# Side-chain replacements in a minibinder against a recombinase domain-containing protein

A surface that mixes nonpolar side chains with polar loops and arginines poses a double problem: a binder must cover the nonpolar groups while compensating the polar ones for the water they lose. The target here, a recombinase domain-containing protein from Flavobacteriaceae, presents such a surface.

Target sequence: MITETEQKQLKLLFNGHYTEDVLKILNDKNIRNRNGKPHSAPYIRMVFQGIRNNSDIEAAIWQLAEKKKQALAWKKLQKSKVFNNNTLR

Starting binder, 86 residues: MSLQEQIIALIQEVGEAFDGDSTAFVSDALARALLAASDADFNAFLDQEERIFQKMLKVFAEGSPEHRIVAEGYARFRVLKREYQQ

Predicted structure:
């Protein structure tokens, strides 16, 4: 279950927009509810909010977090190359 | 159908309406209450589930379809919970 501290950190990382990206990850993995239907956006929000447990949705949220961290690290590297190579010393 | 069974069926109905899956709202607390077959554990489940309903009503915007599903489920839940705990 995602904790309140983790929710705050993830909201900052996702810049408040995560449900569509989480659905895309679930769909790419062919992860559905037990009736074979895609999980609803409101249900994904409940899992994010720590209201309901769902390990597949939680894993997709953490996978999205990893993707966002990698993108930010790449951006920081590009900015360092342009503005301040001395930080690599 | 017993009050316990009616409450379980209601939780399943709300889960089906919300995520298309009757197990979506089935919690570990409910599973433990059913395995223990005790009123104390079922009362603890009911108190926890009420707090969860109240939290969901705060998370979803009033007037949204999600809020309506939860509000209707909560109204029915409160009636059954009161009857069980009398």

All structures and binding outcomes described here are computed predictions rather than measurements. Each variant is made from, and compared with, the best design so far, called the parent sequence.

## Ile52Asn

The predicted effect of Ile52Asn on binding is strongly favorable. In binder helix 3, Ile52 only grazes target Ile51 and Arg52, whereas Asn52 packs against Ile51. A small amide may suit this partly polar neighborhood better than a branched hydrocarbon. The variant becomes the parent sequence.

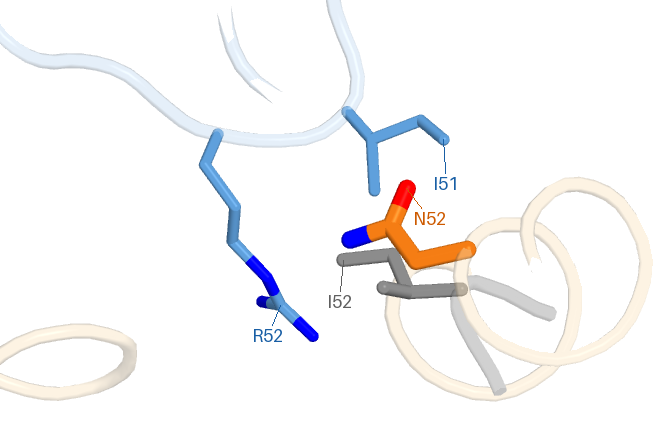
Ile52Asn beside target Ile51 and Arg52, with the old side chain gray, the new one orange and target residues blue. Here and below, any dashes link polar atoms that lie close in one sampled model; the text counts only contacts that most of the models share.

## Asp19Gly/Glu49Gln/Gly63Asp

What Asp19Gly/Glu49Gln/Gly63Asp does to predicted binding is weaken it greatly. Asp19, in binder helix 1, hydrogen-bonds to target His39 and the Ser40 backbone, while Glu49 in helix 3 forms a salt bridge with target Arg52. Binder loop residue Gly63 has no steady contact. The variant cannot be placed reliably, plausibly because those interface carboxylates are gone, although the individual effects cannot be separated.

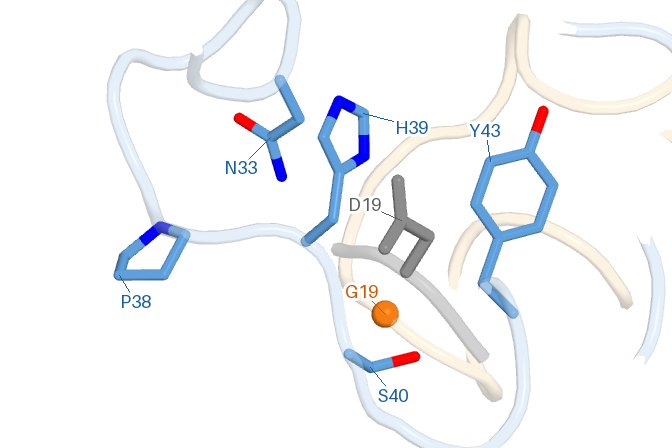
Asp19Gly overlaid on the parent pose, near target Asn33, His39, Ser40 and Tyr43.

## Asp19Met

Asp19Met is highly unfavorable for predicted binding. Besides its side-chain hydrogen bonds, Asp19 rests against target His39 and Tyr43 and bonds to Asn33 through its backbone. With methionine, no dependable pose emerges. A thioether offers packing surface but accepts hydrogen bonds poorly, suggesting that the polar interactions matter here.

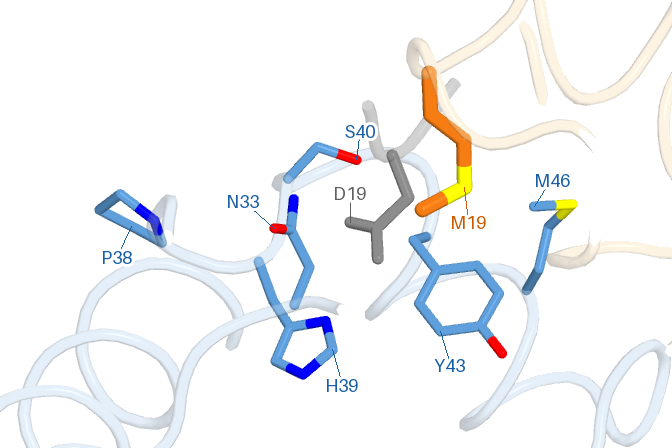
Asp19Met among target Asn33, His39, Ser40, Tyr43 and Met46.

## Phe25Asp

For Phe25Asp, the computed effect on binding is strongly unfavorable. Phe25 extends from a binder loop onto target Tyr43, Met46 and Arg52, whereas the aspartate variant has no well-defined pose. Despite the nearby arginine, a short carboxylate is probably a poor substitute for the broad nonpolar ring.

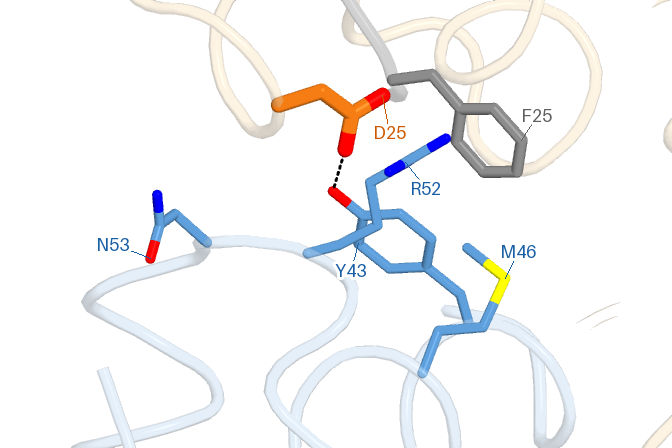
Phe25Asp with target Tyr43, Met46, Arg52 and Asn53.

## Phe18Asp

Phe18Asp greatly weakens modelled binding. In binder helix 1, Phe18 covers target Pro42 and Met46 while its backbone hydrogen-bonds to Ser40. With aspartate, the binder's placement becomes uncertain. The likely cost is lost packing, together with the penalty for drawing a charge out of water.

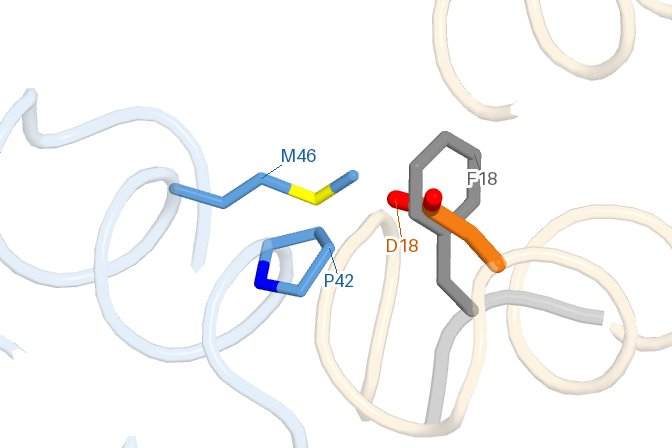
Phe18Asp overlaid on the parent pose, beside target Pro42 and Met46.

## Ala24Gly

Ala24Gly is unfavorable for predicted binding. This binder loop position keeps its backbone hydrogen bond to target Tyr43 but stops packing against that residue, while binder Asp21 gains contact with target Arg34. Removing the methyl group probably sacrifices a close fit and may also loosen the loop.

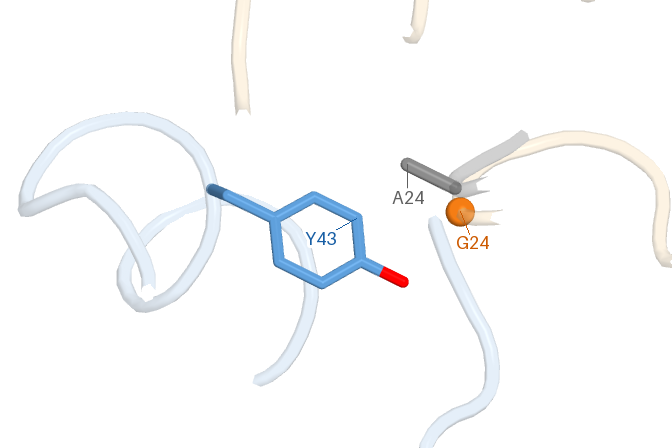
Ala24Gly next to target Tyr43.

## Phe18Ile

The expected effect of Phe18Ile on binding is favorable. Ile18 retains the backbone hydrogen bond to target Ser40 and the packing against Pro42 and Met46, and also reaches Tyr43. Its binder neighbor Asp19 gains a hydrogen bond to Ser40. Together with the aspartate result, this suggests that position 18 needs nonpolar character but no aromatic ring. Ile18 joins Asn52 in the parent sequence.

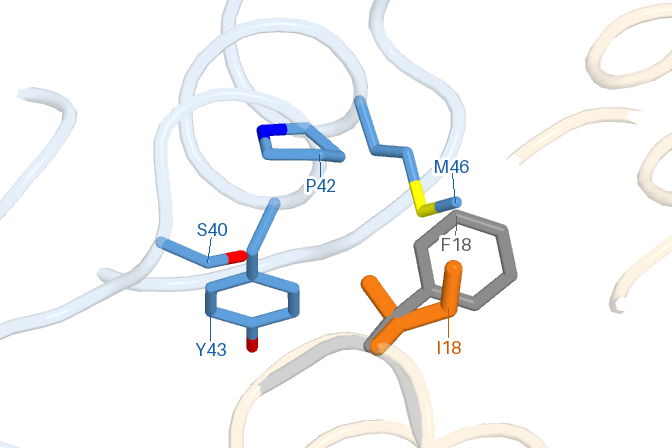
Phe18Ile with target Ser40, Pro42, Tyr43 and Met46.

## Phe25Glu

What Phe25Glu does to computed binding is weaken it sharply. Glu25 still lies against target Arg52 and adds a salt bridge to it, but gives up Tyr43 and Met46. Elsewhere in the binder, Thr23 gains a hydrogen bond to target Arg34, Asp28 loses its salt bridge with that arginine, and Ile18 loses contact with Met46. The new charge pair apparently cannot repay the lost nonpolar packing.

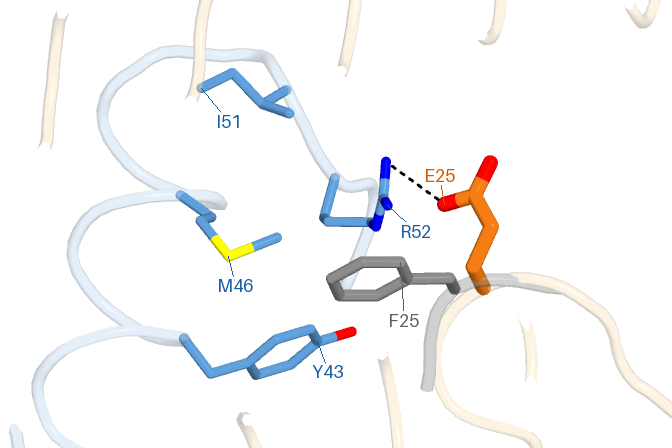
Phe25Glu among target Tyr43, Met46, Ile51 and Arg52.

## Ile18Phe/Asp19Gly/Asn52Ile

Ile18Phe/Asp19Gly/Asn52Ile is highly unfavorable for modelled binding. It reverses both retained replacements and removes the carboxylate that engages target His39 and Ser40, leaving no reliable pose. Each change could contribute, so the loss cannot be assigned to glycine alone.

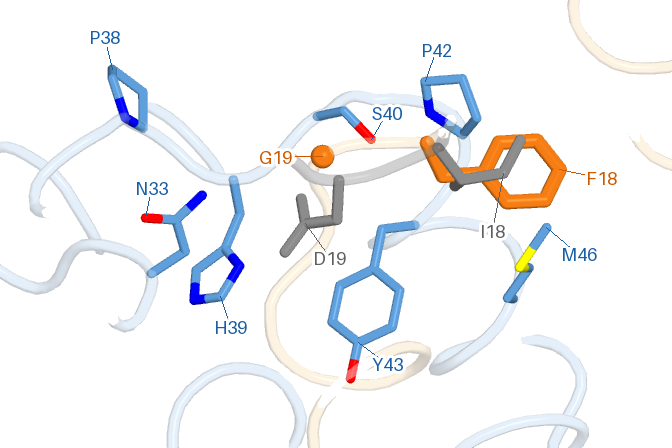
Asp19Gly and Ile18Phe overlaid on the parent pose, near target His39, Ser40, Pro42 and Tyr43.

## Thr23Gln/Met56Gly/Val59Leu

The predicted effect of Thr23Gln/Met56Gly/Val59Leu on binding is favorable. In the binder loop, Gln23 keeps threonine's packing against target Arg34 and adds a backbone hydrogen bond to it. In helix 3, Met56 covers target Met46 and Ile51, whereas Gly56 merely brushes Ile51. Leu59 preserves valine's backbone hydrogen bond to target Arg45 and contact with Gln49, and extends its packing to Arg45 and Met46.

Elsewhere, binder Asp21 trades a hydrogen bond to the Arg34 backbone for a salt bridge with that residue, and binder Asn52 gains a hydrogen bond to the Ile51 backbone. Binder Ile18 loses Met46, and Asp19 loses its added bond to Ser40. Leucine may take over surface that methionine vacates, but this variant alone cannot apportion the credit. All three replacements are carried forward.

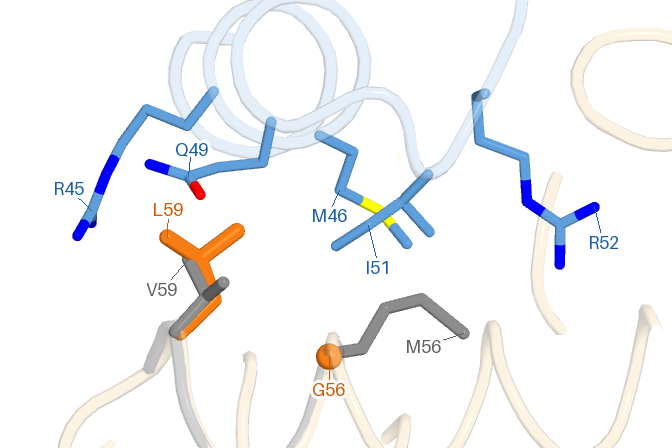
Val59Leu and Met56Gly with target Arg45, Met46, Gln49 and Ile51.

## Ser27Met

Ser27Met severely weakens predicted binding. Ser27, in the binder loop, scarcely reaches target Arg34, yet methionine leaves the complex without a dependable arrangement. So faint a contact does not explain the loss, although a long side chain might crowd the loop.

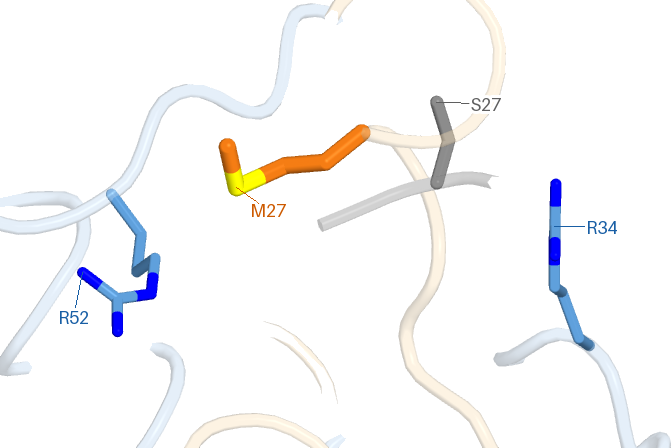
Ser27Met near target Arg34 and Arg52.

## Leu59Val

Leu59Val is unfavorable for computed binding. Valine keeps the contacts with target Arg45 and Gln49 but falls short of Met46, and binder Gln23 loses its backbone hydrogen bond to target Arg34. This reversal isolates position 59: with Gln23 and Gly56 present, leucine contributes, probably through its longer reach.

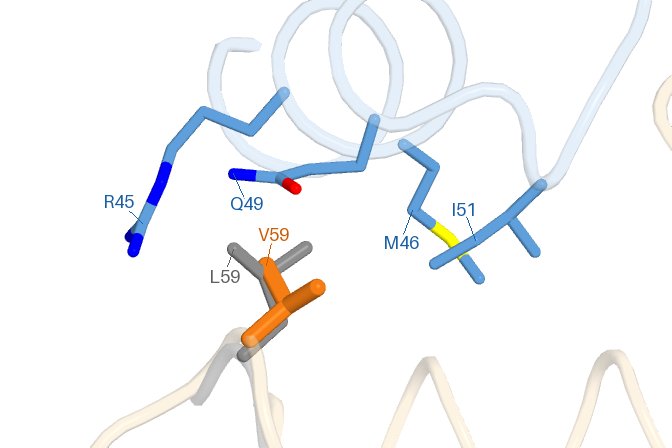
Leu59Val beside target Arg45, Met46, Gln49 and Ile51.

## Ile18Met/Asn52His/Phe60Tyr

For Ile18Met/Asn52His/Phe60Tyr, the modelled effect on binding is strongly unfavorable. In the parent sequence, Ile18 packs against target Pro42 and Tyr43, Asn52 engages target Ile51, and loop residue Phe60 covers target Pro42 and Met46. The variant shifts on the target, so that Met18 meets Lys75, His52 meets Trp74 and Gln78, and Tyr60 meets Ala71 and Trp74. The original fit appears disrupted, but no single replacement can be blamed.

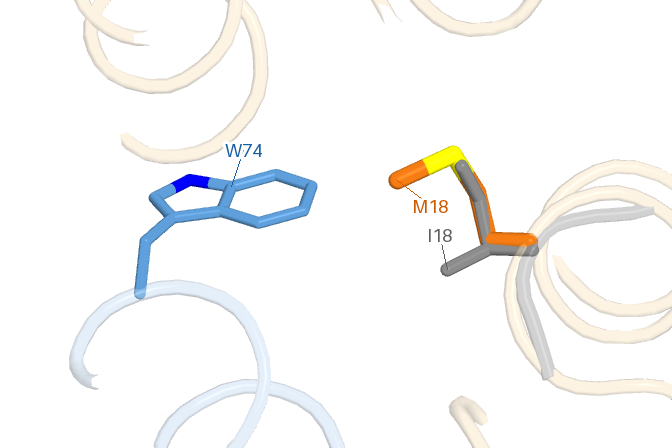
Ile18Met near target Trp74, with the parent binder overlaid on the variant's pose.

## Glu49Ile

What Glu49Ile does to expected binding is weaken it greatly. Isoleucine cannot reproduce the salt bridge from binder helix 3 to target Arg52, and no convincing pose results. Glutamate probably serves here, unlike at position 25, because it pairs with the arginine without displacing a nonpolar contact.

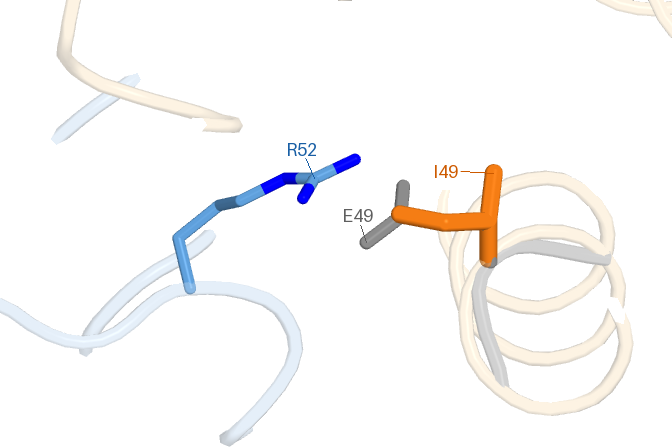
Glu49Ile overlaid on the parent pose, beside target Arg52.

## Ser27Thr

Ser27Thr is essentially neutral for predicted binding. Like serine, threonine only skims target Arg34. Its tolerance, in contrast to methionine, suggests that this loop position suits a small polar side chain. The parent sequence keeps Ser27.

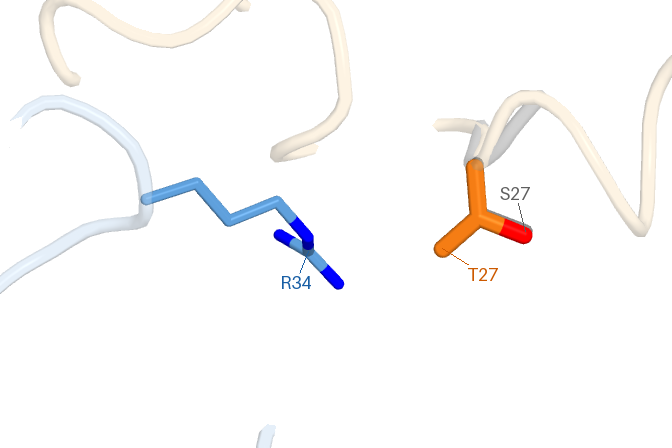
Ser27Thr next to target Arg34.

## Ala24Phe

The computed effect of Ala24Phe on binding is strongly unfavorable. The ring touches target Asn33, His39 and Asn54 as well as Tyr43, but the backbone hydrogen bond to Tyr43 disappears. Binder Asp21 loses contact with Asn33 and Gln23 loses its backbone bond to target Arg34, although Asp19 and Asp21 gain hydrogen bonds. The added bulk seems to distort the loop, so a wider spread of contacts need not mean a better fit.

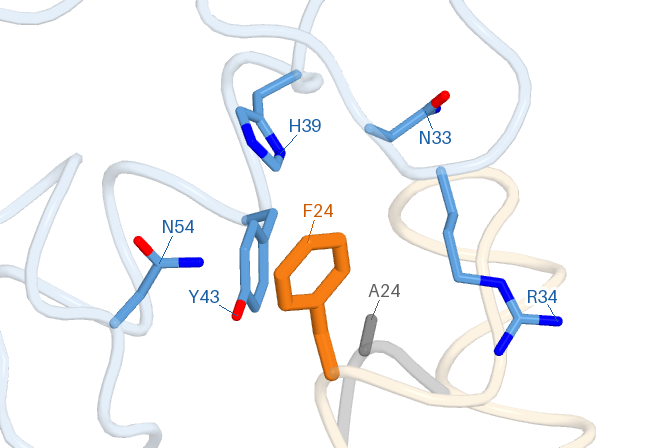
Ala24Phe among target Asn33, Arg34, His39, Tyr43 and Asn54.

## Asp19Asn/Gln23Arg/Phe25Ser

Asp19Asn/Gln23Arg/Phe25Ser sharply weakens predicted binding. It removes the charge beside target His39 and the ring against Tyr43 and Met46, and puts a positive charge at the position facing Arg34. The binder settles elsewhere: Asn19 contacts target Ala71 and Lys75, Ser25 contacts target Gln78 and Lys81, and Arg23 has no consistent partner. Any of these changes could undermine the original interface.

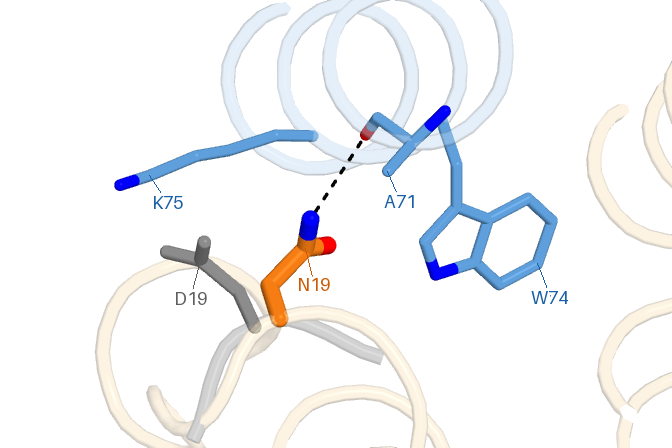
Asp19Asn near target Ala71, Trp74 and Lys75, with the parent binder overlaid on the variant's pose.

## Asp19Leu

Asp19Leu is highly unfavorable for modelled binding. Leucine branches as aspartate does, but its side chain cannot hydrogen-bond to target His39 or the Ser40 backbone, and the variant has no reliable placement. As with methionine, nonpolar packing appears insufficient here.

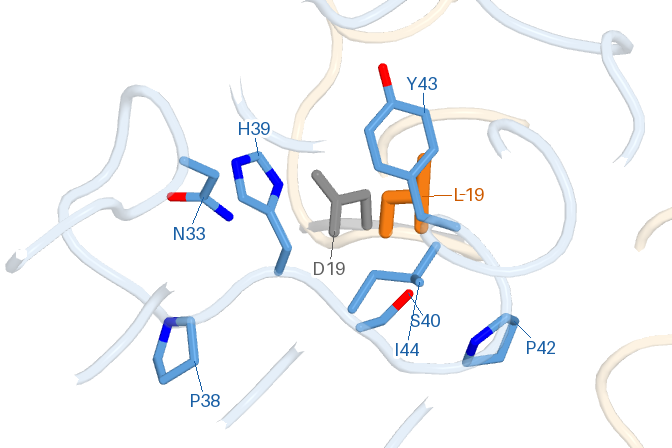
Asp19Leu overlaid on the parent pose, near target Asn33, His39, Ser40 and Tyr43.

## Phe18Ile/Thr23Gln/Ile52Asn/Met56Gly/Val59Leu

The best design of the series carries these five replacements. Its interface is modelled with confidence, and its predicted binding is far better than that of the starting binder.

Final sequence: MSLQEQIIALIQEVGEAIDGDSQAFVSDALARALLAASDADFNAFLDQEERNFQKGLKLFAEGSPEHRIVAEGYARFRVLKREYQQ

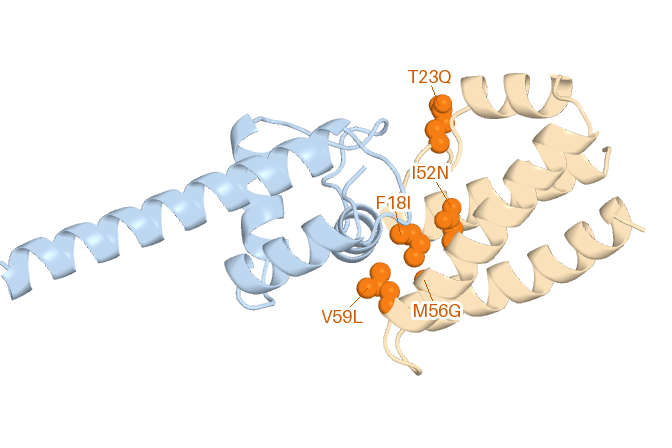
The whole final complex, with the target pale blue, the binder pale orange and side chains that differ from the start as orange spheres.

## What this target wants from a binder

The predictions favor nonpolar cover over target Pro42, Tyr43 and Met46. On the binder, this means isoleucine over phenylalanine at 18, phenylalanine at 25, and leucine over valine at 59, at least alongside Gln23 and Gly56. Phe60 shares this patch, although it is never varied alone.

Around the patch, they favor specific polar partners: binder Asp19 for target His39 and the Ser40 backbone, Glu49 for target Arg52, and Asn52 for target Ile51. The binder loop, which meets target Arg34 through Asp21 and Gln23, does best with alanine at 24 and serine or threonine at 27.

The predictions disfavor acidic side chains at binder positions 18 and 25, nonpolar ones at 19, 49 and 52, bulk at 24 and 27, and glycine at 24. An added contact is unlikely to help if it costs the nonpolar cover or the hydrogen bonds that appear to position the binder.